The starting design was a 113-residue nanobody set against a helical face of small ribosomal subunit protein bS20, from an unclassified member of the Spirochaetota.

Target sequence: MANIKSQIKRNRQNEKRREKNSQIKSSIRTASKKVIQAAESKENPDQLKDLLVRLIKTVDKAAAGRVIHKKTAARKKSRLAKRVNAALQSRS

Starting nanobody, numbered sequentially rather than by an antibody scheme: DVQLVESGGGLVQPGGSLRLSCAASESIASIDFIAWYRQGPGEQRELVAVILLVINIGYADSVKGRFTISRDNAKNMVYLLMSNLRPEDTAVYYCNRLHVGPWGQGTQVTVSS

Predicted structure:
């Protein structure tokens, strides 16, 4: 049976890891919203480009760190790309 | 599924230029997302540049002003023009959709004096 100090240390580390992962997932949701809003507003094309790159890097990093599954990351990027392309095309 | 094949890598001196090519097996005119990634020794693949269907182009901060991504839908090609190359640009470069497999063989770029 593991000693009580060792169990307490593991529990604190697990809680810290869960909190970090939740913050990463929340940042992905926030960044996704910003990309979509920028695409729909159409006021700042350079801002859209920067937001898009930052989101893709964040999603890819989250998948590499197993915060989200690789297939989930791919689906998020696919849905994002389709929505951004559609928003920009609707101006024609 | 569309297969993407990378080429154009090589050995170049710092400050030099290369143009990488990404040949697609099918039409790219309807593909929503194509990107260049790179992987240095002992590192994970990282995004370098992205191009969407409707011409929004994004670059990683480390390559802004030095690299240019483009597409030629008639030739089913995506390009990465790399200028003012630095030793830290040394990596295997891949083009891919959505950062999922299968990955191609990649093309090695080595920047060394």
């Amino acid at each position: 049976m593991a000693n009580i100090k060792s169990q307490i240390k593991r529990n604190r580390q697990n809680e810290k890891r869960r909190e970090k992962n939740s913050q990463i997932k929340s940042s992905i949701r926030t960044a996704s919203k910003k990309v979509i809003q920028a695409a729909e507003s159409k006021e700042n094309p350079d801002q859209l480009k920067d937001l898009l790159v930052r989101l893709i890097k964040t999603v890819d990093k989250a998948a590499a760190g197993r915060v989200i599954h690789k297939k989930t990351a791919a689906r998020k990027k696919s849905r994002l790309a389709k929505r951004v392309n559609a928003a920009l095309q609707s101006r024609s | 599924d569309v297969q993407l094949v990378e080429s154009g890598g090589g050995l170049v001196q710092p400050g030099g230029s290369l143009r990488l090519s990404c040949a697609a097996s099918e039409s790219i005119a309807s593909i929503d997302f194509i990107a260049w990634y790179r992987q240095g020794p002992g590192e994970q693949r990282e995004l370098v540049a992205v191009i969407l269907l409707v011409i929004n182009i994004g670059y990683a901060d480390s390559v802004k002003g030095r690299f240019t991504i483009s597409r030629d839908n008639a030739k089913n090609m995506v390009y990465l023009l790399m200028s003012n190359l630095r030793p830290e640009d040394t990596a295997v470069y891949y083009c891919n959709r959505l950062h999922v497999g299968p990955w191609g063989q990649g093309t090695q770029v080595t920047v060394s004096s």

Its CDR1 lay around target Ala81 and Lys82, CDR2 reached target Leu52 and the stretch from Val84 to Gln89, and CDR3 met target Asp60, Ala74 and Lys77. From the framework, Leu47 rested on target Val53, Ile56 and Lys57, Tyr37 hydrogen-bonded to target Asp60, and Lys64 paired with target Asp50. All structures and binding outcomes here were computed, not measured.

The first step, N56R, made the binder stick less tightly in the prediction. In CDR2, Asn56 had only grazed target Leu48, Lys49 and Leu88. Arginine settled against Leu88, but its positive charge may have been unwelcome near Lys49.

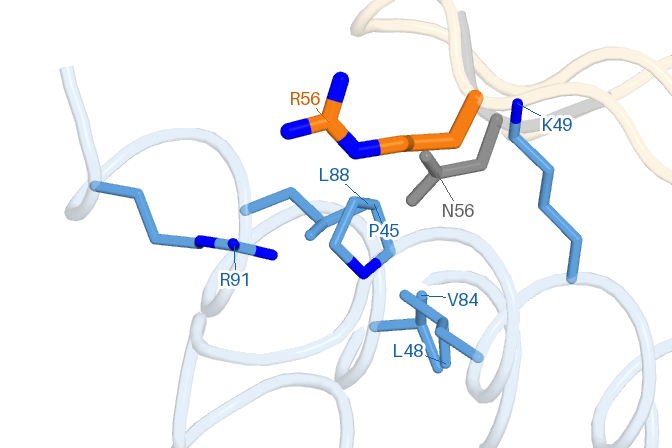
N56R, with the old side chain in gray, the new one in orange and target residues, including Lys49 and Leu88, in blue. Each close-up shows one of several predicted models, with close polar atoms joined by dashes; the text follows the consensus of the predictions, so the two can differ.

The H99D variant's predicted affinity rose above that of the starting design. In CDR3, histidine had leaned on target Asp60, whereas aspartate only brushed target Ala74 and Lys77. Such light contact explained little, though attraction to the lysine may have helped. The change was kept.

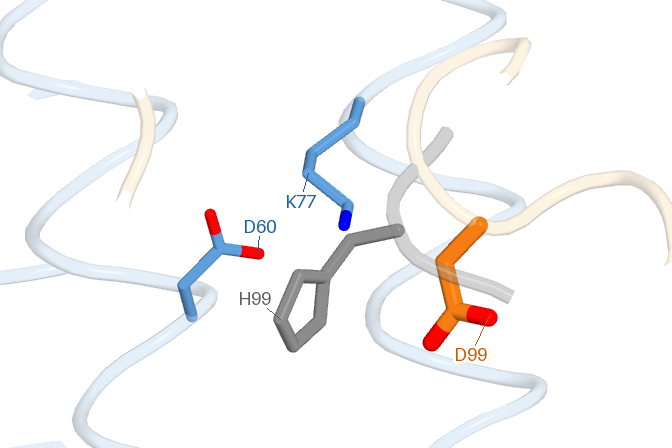
H99D beside target Asp60 and Lys77.

Applied to this new best design, D32L was predicted to be detrimental. Either CDR1 side chain lay against target Lys82, but with leucine, binder Leu52 left target Val84 and binder Leu53 lost its backbone hydrogen bond to target Asn85. The cost seemed to fall on the neighbouring loop.

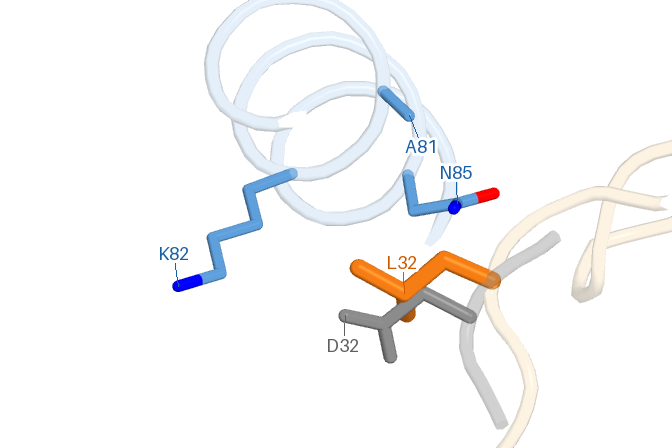
D32L with target Ala81, Lys82 and Asn85.

Taking on D32L+G58A+L98I brought a computed loss of binding. Binder Ala58 and the Ile57 backbone engaged target Lys49, but Ile98 in CDR3 gave up leucine's contact with target Ile56 while retaining Lys77. The losses seen with D32L recurred, and binder Asp61 approached the like-charged target Asp50. No single change could be blamed.

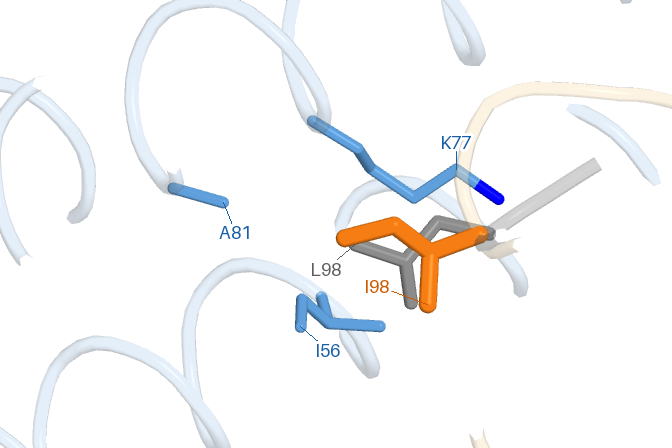
L98I with target Ile56, Lys77 and Ala81.

L98K yielded a binder expected to grip far less firmly than the best design so far. Lysine preserved the backbone hydrogen bond to target Lys77 but lost leucine's packing against that residue and Ile56. A positive charge probably suited this partly nonpolar, lysine-bordered site poorly.

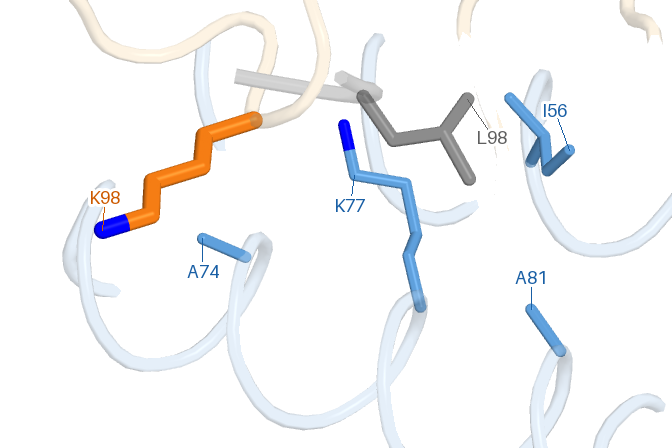
L98K among target Ile56, Ala74, Lys77 and Ala81.

Versus the best design so far, L53S bound about equally well in the model and was not kept. This CDR2 position lost its backbone hydrogen bond to target Asn85, but binder Asn56 formed a hydrogen bond to the same residue, perhaps in compensation.

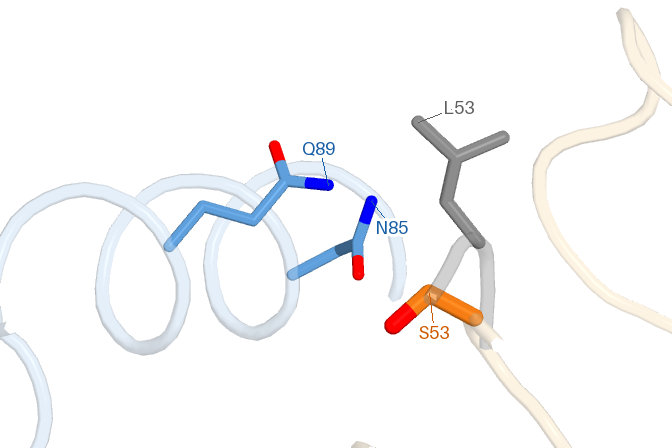
L53S near target Asn85 and Gln89.

Put simply, Y59D+L98K was predicted to make the binder stick far less tightly. Position 59 in CDR2 hardly reached target Val53 with either side chain. Binder Lys98 lay against target Ser78 instead of Ile56, and framework contacts with target Asp60 and Val53 disappeared. Judging by its effect alone, L98K could have accounted for the loss.

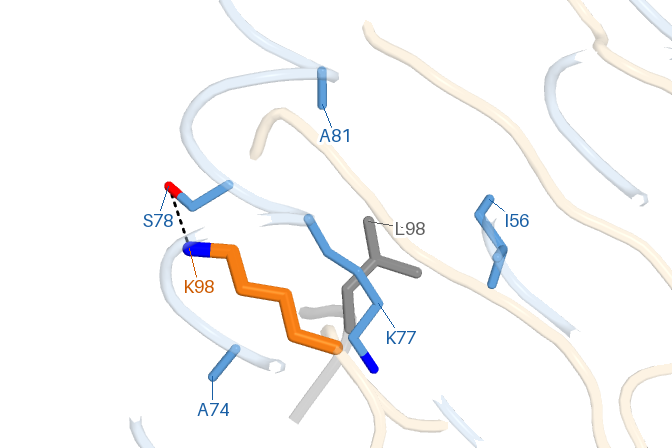
L98K with target Ile56, Lys77 and Ser78.

The F33E+L52F+L53I variant's computed affinity sank far below that of the best design so far. In CDR1, Phe33 had covered target Ser78 and Ala81, and glutamate held only Ala81. Binder Phe52 kept target Leu52 while trading Val84 for Ala81, and binder Ile53 lost the backbone bond to target Asn85. Replacing a packed ring with a charge was a plausible cause, though this step did not isolate it.

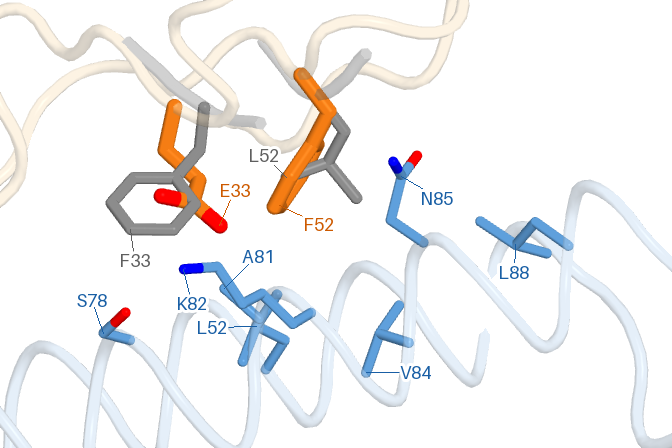
L52F and F33E with target Leu52, Ser78, Ala81 and Val84.

L52I was predicted to be strongly detrimental to binding. The binder's leucine had nestled against target Leu52 and Val84, whereas isoleucine met Asn85 instead, and the backbone bond from binder Leu53 was lost. Since the two side chains are isomers, shape was the likely issue: isoleucine branches nearer the backbone and may have fitted the nonpolar patch poorly.

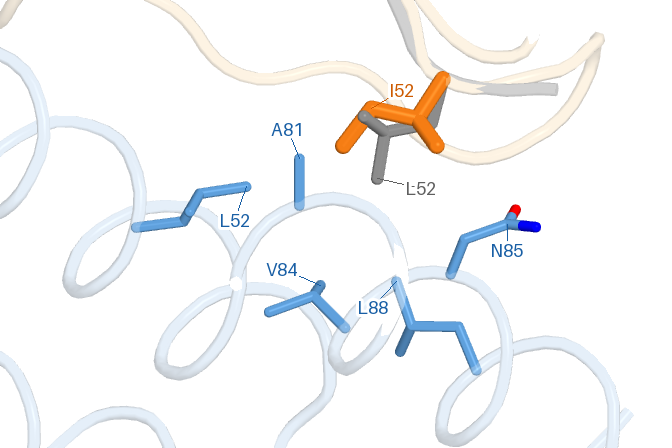
L52I facing target Leu52, Val84 and Asn85.

When the binder took on L52F+I57A+G58A, the result was a modelled improvement in binding. Phe52 spread across target Leu52, Ala81, Asn85 and Leu88. Binder positions 57 and 58, previously only in glancing contact, now held target Lys49 through a backbone hydrogen bond from Ala57 and packing by Ala58. Both the broader ring and a closer-seated CDR2 may have contributed, and all three changes were carried forward.

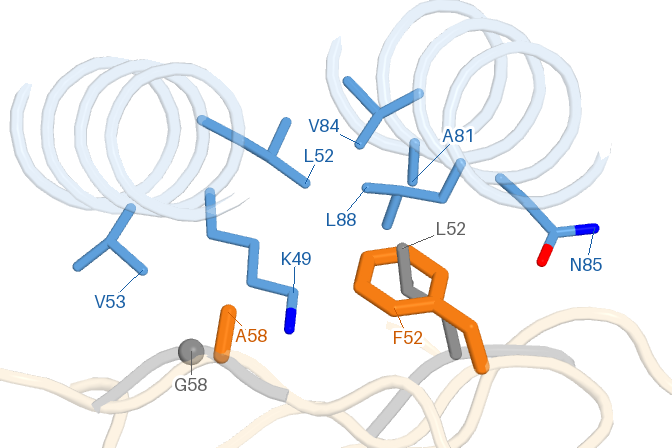
L52F and G58A with target Lys49, Leu52, Ala81, Asn85 and Leu88.

F33Y gave a binder expected to grip about as firmly as the best design so far. Tyrosine preserved the ring's contacts with target Ser78, Ala81 and Lys82 and added a hydrogen bond to Ser78. That bond may only have repaid the cost of taking the hydroxyl out of water. Phenylalanine stayed.

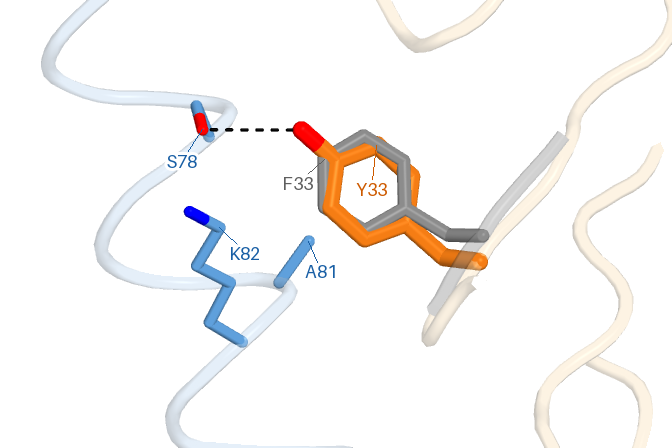
F33Y against target Ser78, Ala81 and Lys82.

Versus the best design so far, I55G+N56E bound better in the prediction. Position 55 in CDR2 made no lasting target contact before or after. Glu56 stayed against target Leu88 and added a salt bridge to Lys49, while binder Tyr37 gained a hydrogen bond to target Lys77. Charge pairing would fit the opposite result with arginine, although glycine may also have let the loop adjust. Both changes were kept.

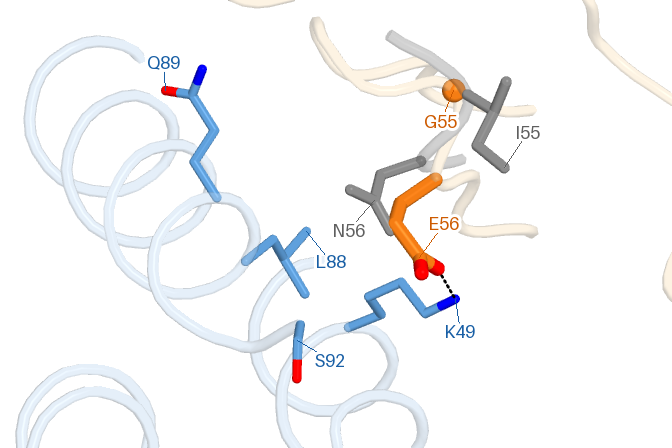
N56E and I55G with target Lys49, Leu88 and Gln89.

Applied to that design, D99L was predicted to weaken binding. By now binder Asp99 rested on target Ala74 and formed a salt bridge with Lys77, while leucine merely skimmed both. The salt bridge apparently outweighed any repulsion from nearby target Asp60.

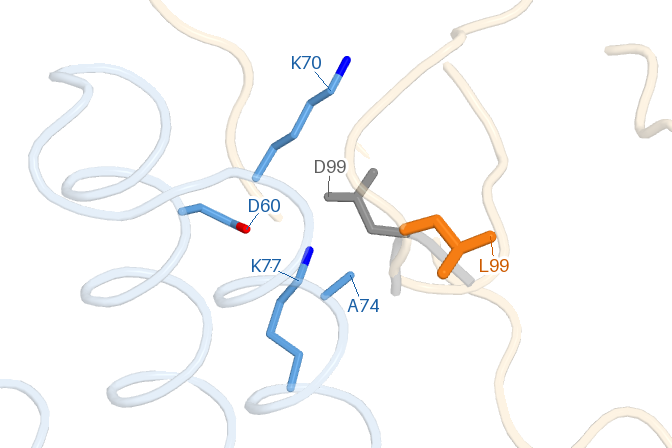
D99L among target Asp60, Lys70, Ala74 and Lys77.

Adopting Y59F+L98K led to a large computed loss of binding. Binder position 59 remained at the fringe of target Val53. Lys98 hydrogen-bonded to target Ser78 and, through the backbone, to Lys77, yet it abandoned Ile56, and binder Phe33 came away from target Ser78 and Lys82. New polar bonds did not seem to replace the lost packing.

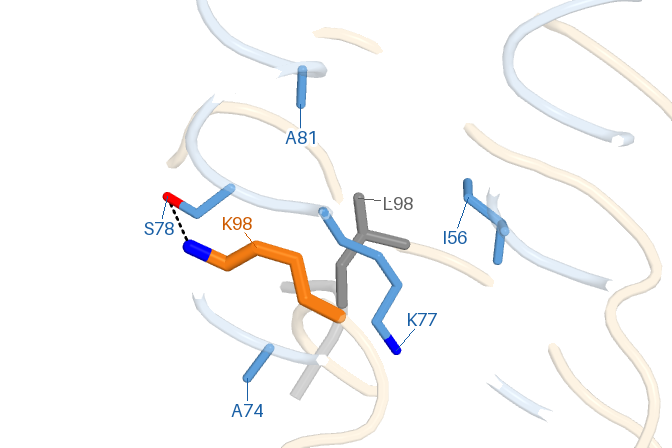
L98K beside target Ile56, Lys77 and Ser78.

F33L+L98I yielded a binder predicted to grip less firmly than the best design so far. Leu33 kept target Ala81 but no longer reached Ser78 or Lys82, and Ile98 again missed target Ile56. Both changes preserved nonpolar character, which suggested that size and shape mattered at one or both sites.

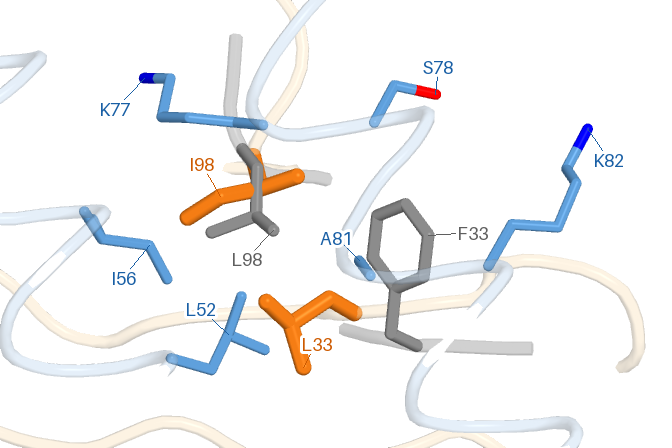
L98I and F33L with target Ile56, Lys77, Ser78, Ala81 and Lys82.

Against the same best design, F33L+L53K bound worse in the model. Binder Lys53 retained the backbone bond to target Asn85, while Leu33 again covered only target Ala81. Loss of the ring was the likelier cause, though F33L was never tried alone.

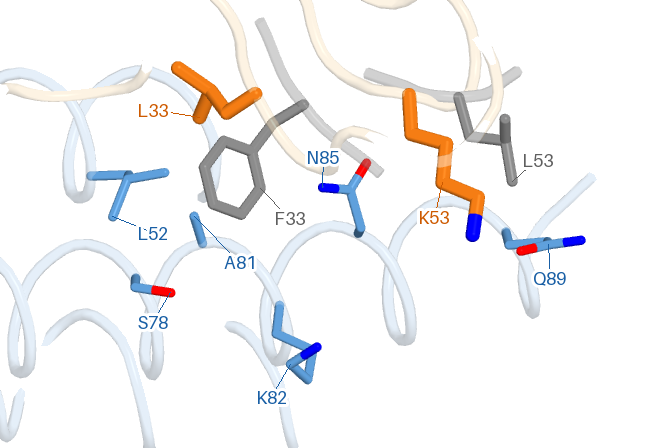
F33L and L53K with target Ser78, Ala81, Lys82 and Asn85.

L98Q made the binder stick far less tightly in the prediction. Where leucine had pressed on target Ile56 and Lys77, glutamine only brushed Ala74, Lys77 and Ser78, and binder Phe33 slipped off target Ser78 and Lys82. Because glutamine is uncharged, the result suggested that lysine's trouble had also involved lost nonpolar packing.

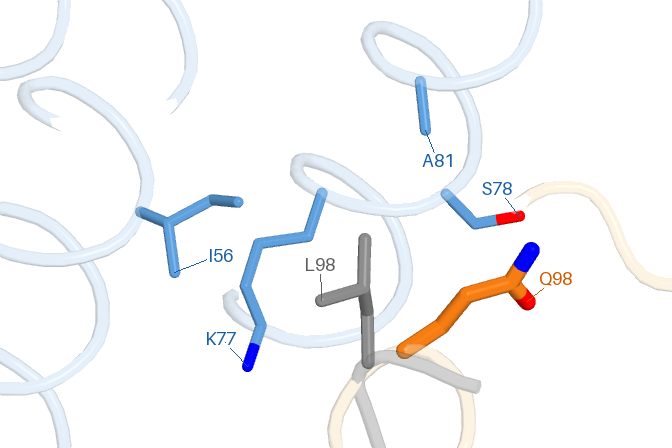
L98Q with target Ile56, Lys77, Ser78 and Ala81.

The D32T+E56L variant's expected affinity fell below that of the best design so far. Thr32 added target Ala81 to aspartate's contacts with Lys82 and Asn85, but binder Phe33 lost touch with target Lys82. Binder Leu56 lay against target Leu48, Lys49 and Leu88 at the price of the salt bridge. The added packing apparently failed to compensate, though the two changes were not separated.

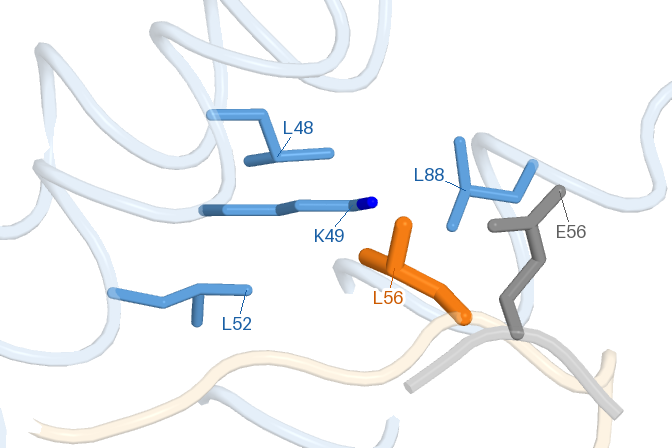
E56L among target Leu48, Lys49, Leu52 and Leu88.

The best design overall carried L52F+I55G+N56E+I57A+G58A+H99D. It was predicted to bind far better than the start, and its interface was modelled with confidence.

Final sequence: DVQLVESGGGLVQPGGSLRLSCAASESIASIDFIAWYRQGPGEQRELVAVIFLVGEAAYADSVKGRFTISRDNAKNMVYLLMSNLRPEDTAVYYCNRLDVGPWGQGTQVTVSS

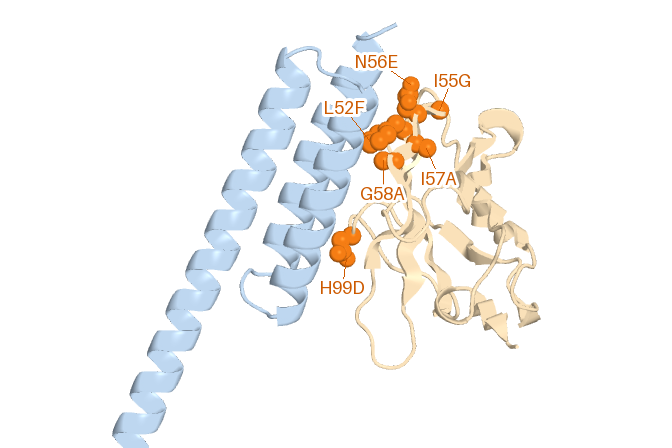
The whole final complex, with the target in pale blue, the binder in pale orange and side chains that differ from the start as orange spheres.

Against this target, the predictions favored well-shaped nonpolar side chains flanked by acidic ones. Three binder positions carried the packing: leucine at 98 against target Ile56 and Lys77, phenylalanine or tyrosine at 33 over target Ser78, Ala81 and Lys82, and phenylalanine at 52 against target Leu52, Val84, Asn85 and Leu88. The last was favored in company with alanines at 57 and 58, which held target Lys49. Around these, binder Glu56 and Asp99 paired with target Lys49 and Lys77, aspartate remained the preferred residue at 32, and framework Tyr37, Leu47 and Lys64 extended the interface. Binder position 53 tolerated serine.

The predictions argued most strongly against lysine or glutamine at binder position 98 and isoleucine at 52. They also disfavored arginine at 56, leucine at 32 or 99 and, on the evidence of combined changes only, giving up the aromatic ring at 33.